The target is acylphosphatase, with this sequence: MRDEGTRRVRVLVSGQVQGVFFRATCAHEAEDAGVSGWVRNRSDGRVEAVFEGRPPAVAHMVAWMRHGPPEARVDAVAVSEEPAVEEPAAEAAPGGRSPSRPGTRAASEPAAGAHGFVVLR

The starting binder is a nanobody: QVQLQESGGGLVQAGGSLRLSCAASGNVSSDMAMGWYRQAPGKEREFVAGIVLGFIEYADSVKGRFTISRDNAKNTVYLQMNSLKPEDTAVYYCAAFPSNSREAYWGQGTQVTVSS

Here is the predicted structure of the unmutated complex.
């Protein structure tokens, strides 16, 4: 078990999923869940997303992708696990980009995930 | 329960502009997704533009010509339609999708007719 703090998945959905407000509603759901990553339309008609964050939040996004917004019809969902690129909270190295200086106030707000969910085009 | 009321439709010549409004009432929130769809005769209803907080999406066919915006104090969403073309002729529907629901709420629609 290697991903207790951070999980990254790639999700491809097929069906009537483009032209149904999928990307913006997906991005809102991801931000609300505290998940970073991105979403885009593919030229083959699928919607593709990457979700990275805490495992329960990523699981929520995978479940959300099974239905999408109300006007979407999702026919198939393919999920692939990928190596995480963000430091897990429990595994974070002391010198990482995240807050690694206990007892020291950061001069600026940390970019946890850089709030980090983006609609690509 | 969300009620939606569209206004601003009408007849306009090609190249012209219209601004649609959709006022939402009932159990509304600032994180409710709202948008515009349209249905031309003999065609399926299609997405036009949507907004939820800081995320905005447009259909490719209207990108660069239409602008969606939202006034949260009035719970109202606007669609500014510029450089209108005859293929934009349709009934335009406002829709709302509350974040904690699979429900979709729809207005009654407003006709937009673009003549050449």
């Amino acid at each position: 078990m290697r991903d207790e703090g951070t999980r990254r998945v790639r999700v491809l959905v097929s069906g009537q999923v483009q032209g149904v407000f999928f990307r913006a509603t997906c991005a809102h759901e991801a931000e609300d869940a505290g998940v970073s990553g991105w979403v885009r339309n593919r030229s083959d008609g699928r919607v593709e997303a990457v979700f990275e964050g805490r495992p329960p939040a990523v699981a929520h996004m995978v479940a959300w992708m099974r239905h999408g917004p109300p006007e979407a019809r999702v026919d198939a969902v393919a999920v692939s696990e990928e190596p995480a690129v963000e430091e897990p909270a429990a595994e974070a190295a002391p010198g990482g980009r995240s807050p690694s200086r206990p007892g020291t106030r950061a001069a600026s707000e940390p970019a946890a995930g850089a709030h980090g969910f983006v609609v690509l085009r | 329960q969300v009620q939606l009321q569209e206004s601003g439709g009408g007849l306009v010549q090609a190249g012209g502009s219209l601004r649609l409004s959709c006022a939402a009432s009932g159990n509304v929130s600032s994180d409710m997704a709202m948008g515009w769809y349209r249905q031309a005769p003999g065609k399926e209803r299609e997405f036009v533009a949507g907004i939820v907080l800081g995320f905005i999406e447009y259909a490719d066919s209207v990108k660069g010509r239409f602008t969606i915006s939202r006034d949260n104090a009035k719970n109202t969403v606007y669609l500014q339609m510029n450089s209108l073309k005859p293929e934009d002729t349709a009934v335009y529907y406002c829709a709302a999708f509350p974040s904690n629901s699979r429900e979709a709420y729809w207005g009654q629609g407003t006709q937009v007719t673009v003549s050449s």

The site centres on a target helix running from Phe22 to Asp32, with neighbouring loops carrying Phe21, Pro70 and Glu71. The nanobody's CDR2 lies along the helix, its CDR3 reaches both loops, and its framework meets target Phe21 and Glu71. Numbering is sequential along each chain and follows no antibody scheme.

All structures are computer models, and all binding effects are predicted from them rather than measured. Each round makes replacements in the best binder so far, the incumbent, and they carry forward only if the variant beats it.

Q: With serine in place of Gly50 and aspartate in place of Glu57, both in CDR2, does the binder still hold onto the target as well as before?

A: No, it is predicted to hold on far less well. Glu57 forms a salt bridge with target Arg23 and hydrogen bonds to the backbone of Arg23 and Ala24. The variant has no reliable placement, so any explanation is tentative: aspartate may be too short for those bonds, or serine may crowd target Phe21.

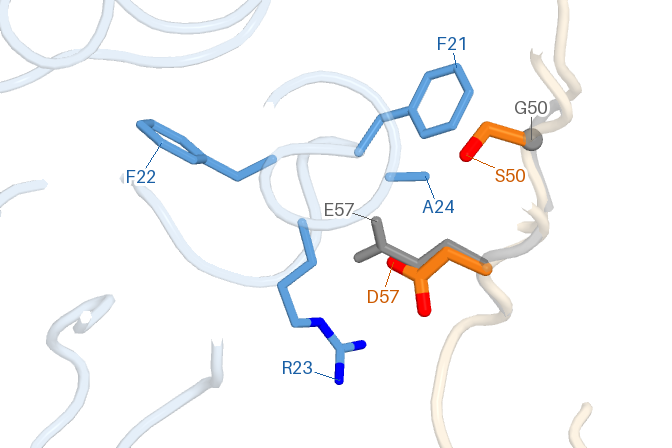
Aspartate in place of Glu57 and serine in place of Gly50, overlaid on the earlier pose near target Phe21, Arg23 and Ala24, with old side chains gray, new ones orange and target residues blue. Here and below, any dashes link polar atoms that lie close in one sampled model; some don't hold up in repeat predictions, and the text doesn't count them.

Q: How is the thermodynamic favourability of binding affected by valine in place of Leu53 and threonine in place of Ser99?

A: It is predicted to be about the same. In CDR2, Leu53 rests against target His28, whereas Val53 hydrogen bonds to it through the backbone. In CDR3, Thr99 gives up only a glancing contact with that histidine.

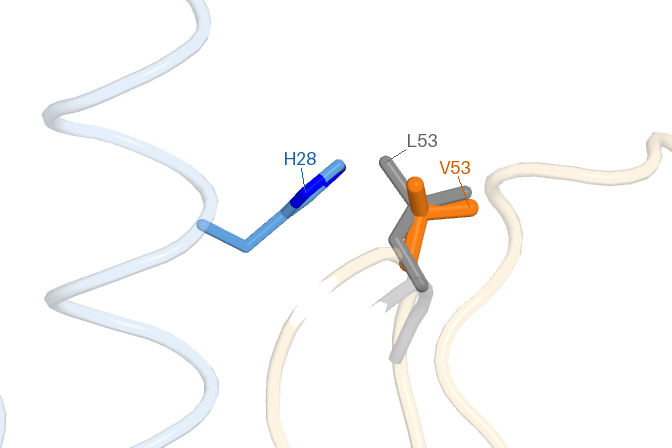
Valine in place of Leu53, beside target His28.

Q: Better, worse or tie: which tag fits valine in place of Phe55 and leucine in place of Glu103?

A: Worse, by a large predicted margin. The Phe55 ring in CDR2 spans target Ala24, Ala27, His28 and Glu31, while valine reaches only Ala24 and Val119. CDR3's Glu103 merely grazes target Pro70, so lost helix coverage is the likelier cause.

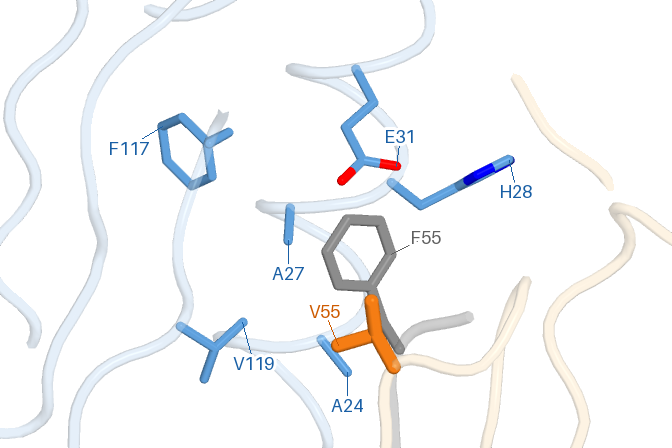
Valine in place of Phe55, with target Ala24, Ala27, His28, Glu31 and Val119.

Q: Were the binder to carry histidine in place of Asp31 in CDR1 and tryptophan in place of Glu57, how would it fare?

A: Likely far worse than the incumbent, with no convincing complex emerging. Asp31 only brushes target His28, so suspicion falls on tryptophan, which is bulky and cannot reproduce glutamate's charge pairing with target Arg23.

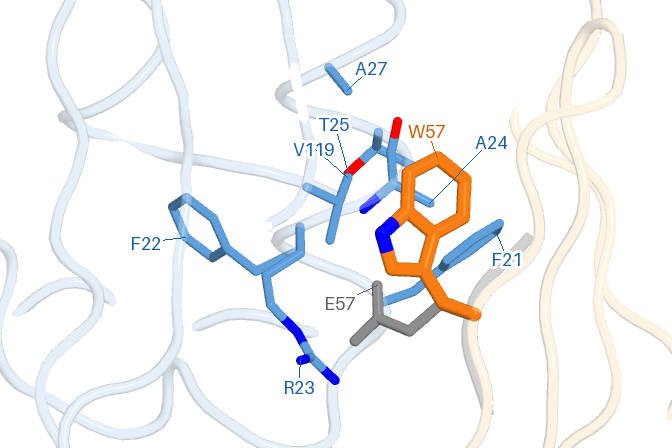
Tryptophan in place of Glu57, overlaid on the earlier pose near target Phe21, Arg23 and Ala24.

Q: Does a variant with lysine in place of Asp31 and proline in place of Ala104 hold on as well as before?

A: No, its predicted hold is weaker. Lys31 gains a backbone hydrogen bond to target His28, and CDR3's Pro104 sits more closely against target Pro70. However, binder Leu53 and Phe55 both lose target His28, and Phe55 also loses target Glu31, which may outweigh the gains.

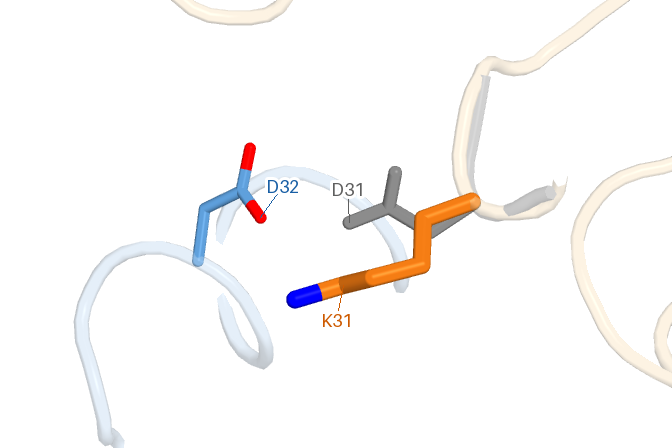
Lysine in place of Asp31 near target Asp32, with the old binder overlaid on the new pose.

Q: What happens to the favourability of binding with tyrosine in place of Leu53 and arginine in place of Phe55?

A: It is predicted to fall sharply, and the binder's position becomes uncertain. Both original side chains lay nonpolar surface against target His28. A larger ring and a flexible, charged chain plausibly fit that patch poorly.

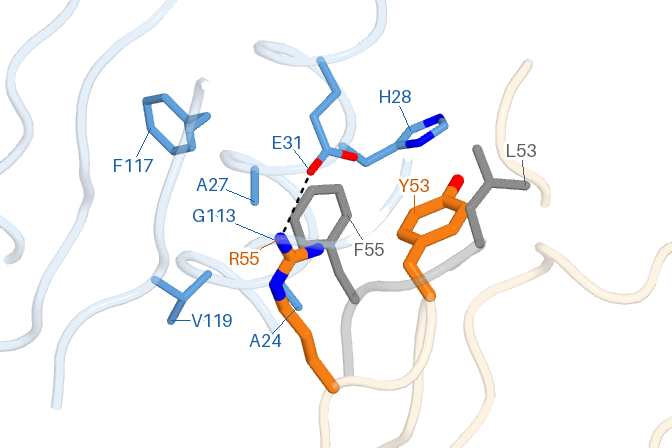
Arginine in place of Phe55 and tyrosine in place of Leu53, with target Ala24, Ala27, His28 and Glu31.

Q: Is histidine in place of Asp31, together with glutamine in place of Val52, better, worse or a tie?

A: Far worse, as modelled, with no dependable bound arrangement. Val52 in CDR2 nestles against target Ala24 and His28, where a longer, polar glutamine may not fit. Histidine's share of the damage cannot be separated out.

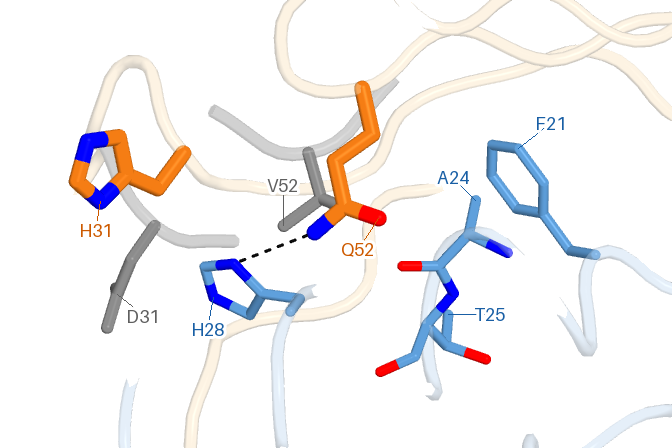
Glutamine in place of Val52 and histidine in place of Asp31, with target Phe21, Ala24, Thr25 and His28.

Q: How would the binder fare with arginine in place of Asp31, serine in place of Asn100 and valine in place of Glu103?

A: Likely better, and this variant becomes the incumbent. Arg31 forms a salt bridge with target Asp32, which aspartate would tend to repel. In CDR3, Ser100 adds a backbone hydrogen bond to target Glu29 where asparagine has no lasting contact, while Val103 stays marginal. Binder Phe55 also gains target Val119, and binder Phe97 gains target Thr25 and Pro69. A less negative binder may suit this acidic stretch, but no single replacement can take the credit.

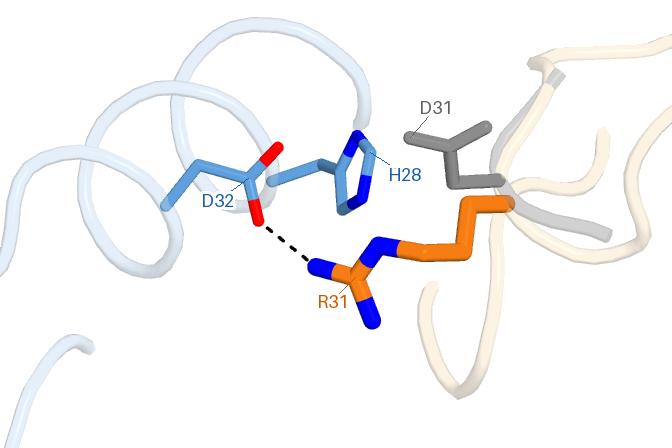
Arginine in place of Asp31, with target His28 and Asp32.

Q: With leucine in place of Arg31 and glutamine in place of Val52, does the binder keep its hold?

A: No, it is expected to hold on far less well, and it finds no clear seat on the target. Leucine cannot form the salt bridge to target Asp32. Gln52 again accompanies a steep drop, suggesting that the space beside target Phe21, Ala24 and His28 prefers valine.

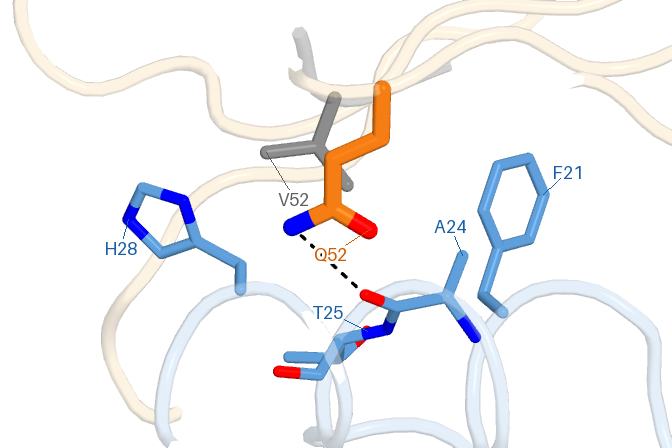
Glutamine in place of Val52, with target Phe21, Ala24, Thr25 and His28.

Q: How does binding favourability respond to proline in place of Val52, tyrosine in place of Phe55 and valine in place of Ala104?

A: The computed favourability drops steeply. The original residues touch the target's helix and Pro70, but the new contacts cannot be read reliably. Proline might distort CDR2, or the extra hydroxyl and methyl groups might cause crowding.

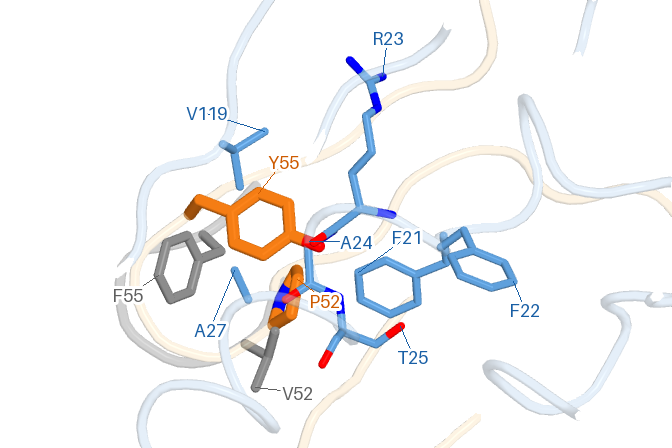
Tyrosine in place of Phe55 and proline in place of Val52, overlaid on the earlier pose near target Phe21, Ala24, Ala27 and Val119.

Q: Which tag suits aspartate in place of Arg31 with valine in place of Ser99: better, worse or tie?

A: A predicted tie, so the incumbent stays. The salt bridge to target Asp32 goes, as do serine's hydrogen bonds to target His28 and Glu29. Val99 instead fits against target Thr25, His28, Glu29 and Trp64, keeping its backbone bond to Trp64. The added packing may offset the lost polar contacts.

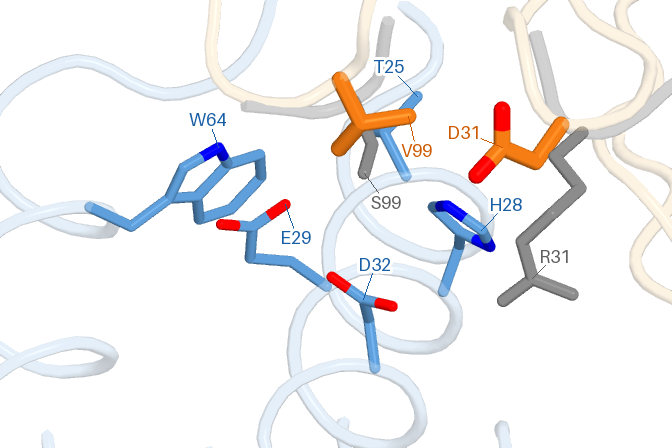
Valine in place of Ser99 and aspartate in place of Arg31, with target Thr25, His28, Glu29, Asp32 and Trp64.

Q: Were it to carry asparagine in place of Arg31, tryptophan in place of Phe97 and glutamate in place of Val103, how would the binder compare?

A: Likely far worse. Asn31 trades the salt bridge for a backbone hydrogen bond to target His28. In CDR3, Trp97 keeps target Phe21, Thr25 and Pro70 but loses Pro69. Binder Ala33 also parts from target Phe21, and binder Ser99 loses its bonds to target Glu29 and Trp64, as though the larger ring were displacing its neighbours.

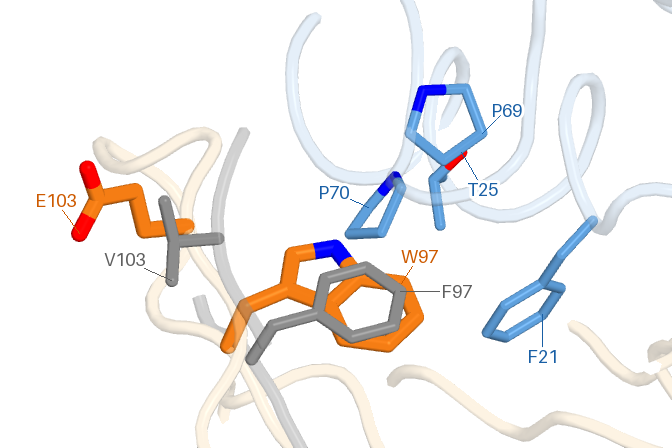
Tryptophan in place of Phe97 and glutamate in place of Val103, with target Phe21, Thr25, Pro69 and Pro70.

Q: Does the binder hold on as well with tryptophan in place of Phe97 and isoleucine in place of Val103?

A: No, the predicted hold is far weaker, even with Arg31 retained. Trp97 touches the same residues as phenylalanine, and Ile103 loses only a faint contact, so their own contacts explain little. Binder Ala33 again loses target Phe21, hinting that tryptophan is too large.

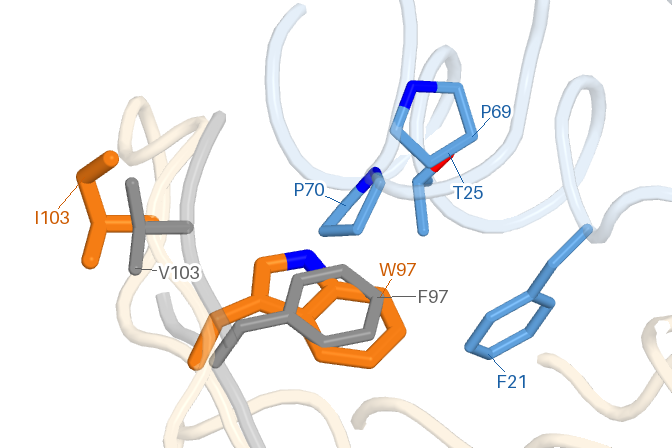
Tryptophan in place of Phe97 and isoleucine in place of Val103, with target Phe21, Thr25, Pro69 and Pro70.

Q: How is binding favourability affected by threonine in place of Ser99 and glutamine in place of Arg102?

A: It is predicted to rise, and both CDR3 replacements join the incumbent. Thr99 loses the hydrogen bond to target His28 but still leans on it, keeps the bonds to Glu29 and Trp64, and adds contact with Thr25. Gln102 stays against target His67 without arginine's hydrogen bond. Threonine's extra methyl may help now that position 99 is engaged, unlike in the second round, though glutamine could also contribute.

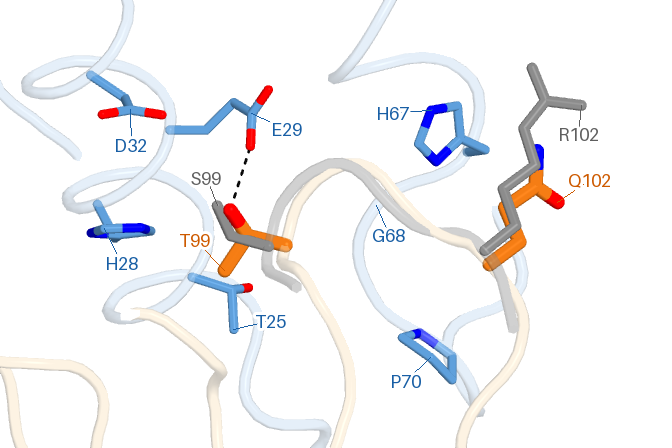
Threonine in place of Ser99 and glutamine in place of Arg102, with target Thr25, His28, Glu29 and His67.

Q: Better, worse or tie for isoleucine in place of Phe55 and glycine in place of Gln102?

A: Worse, by prediction. Isoleucine keeps target Ala24, Ala27 and His28 but misses Glu31 and Val119, and glycine gives up target His67. Either loss of surface could matter.

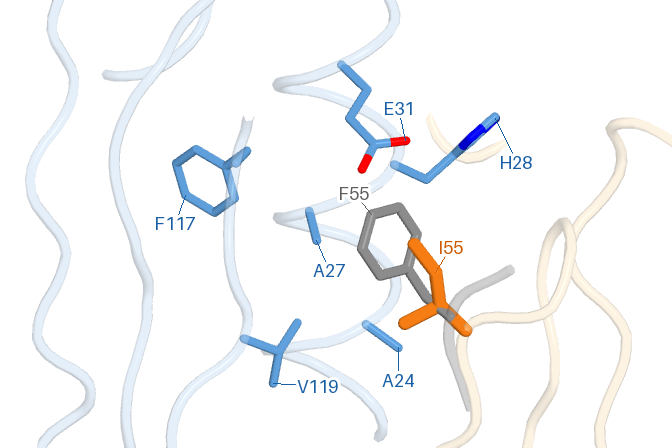
Isoleucine in place of Phe55, with target Ala24, Ala27, His28, Glu31 and Val119.

Q: How would arginine in place of Phe97 and serine in place of Thr99 fare against the incumbent?

A: Likely far worse. Arg97 forms a salt bridge with target Glu71, but binder Arg45 loses its own to that residue, and the ring's contacts with target Phe21, Thr25 and Pro69 disappear. Ser99 only skims the helix. Serine engages well alongside Phe97 in earlier rounds, so a charge in this largely nonpolar spot is the stronger suspect.

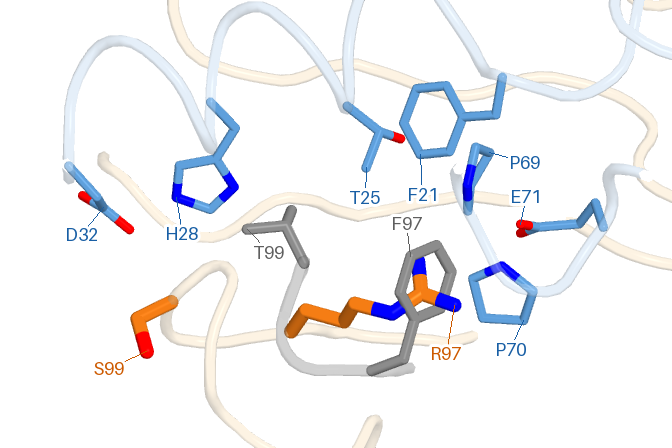
Arginine in place of Phe97 and serine in place of Thr99, with target Phe21, Thr25, His28, Pro70 and Glu71.

Q: With aspartate in place of Gly50 and serine in place of Phe55, does the binder hold on as before?

A: No, it is predicted to hold on far less well, with no trustworthy binding geometry. Serine is probably too small to cover the helix as phenylalanine does, and aspartate may push a charge against target Phe21.

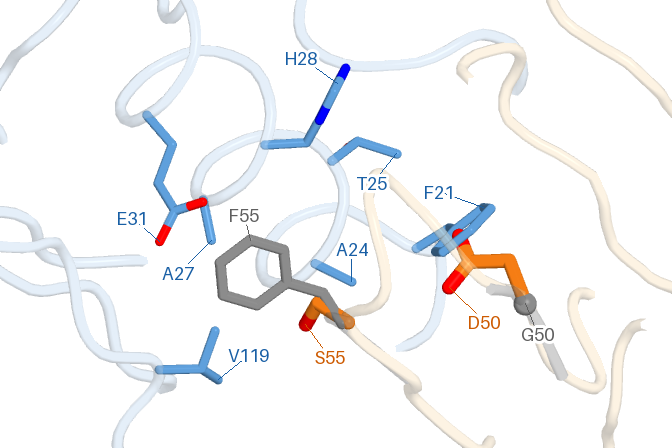
Serine in place of Phe55 and aspartate in place of Gly50, overlaid on the earlier pose near target Phe21, Ala24, Ala27 and His28.

The best design overall carries Arg31, Thr99, Ser100, Gln102 and Val103, and is predicted to bind far better than the start, through a confidently modelled interface.

Its sequence is: QVQLQESGGGLVQAGGSLRLSCAASGNVSSRMAMGWYRQAPGKEREFVAGIVLGFIEYADSVKGRFTISRDNAKNTVYLQMNSLKPEDTAVYYCAAFPTSSQVAYWGQGTQVTVSS

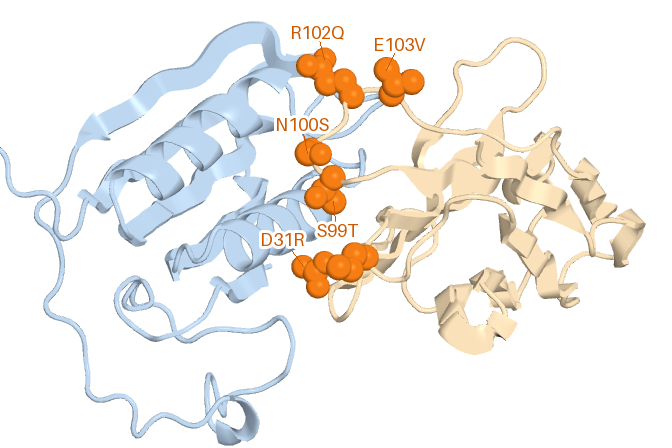
The final complex, with the target pale blue, the binder pale orange and side chains that differ from the start as orange spheres.

For this target, the predictions favour a binder that keeps Phe55 across the helix, Phe97 between target Phe21 and Pro70, and Glu57 paired with target Arg23. They also favour leaving Gly50 and Val52 compact. Around that core, the preferred combination has Arg31 facing target Asp32, a small branched side chain at 99 against target Thr25 and His28, and Ser100 bonding through its backbone to target Glu29. Positive charge at 31 is no guarantee, as the lysine variant shows.

Because replacements always come in groups, the lessons for single positions remain inferences. With that caveat, the predictions argue against shrinking position 55 or making it polar, enlarging or charging 97, shortening or removing the acid at 57, and adding polar bulk at 50 or 52.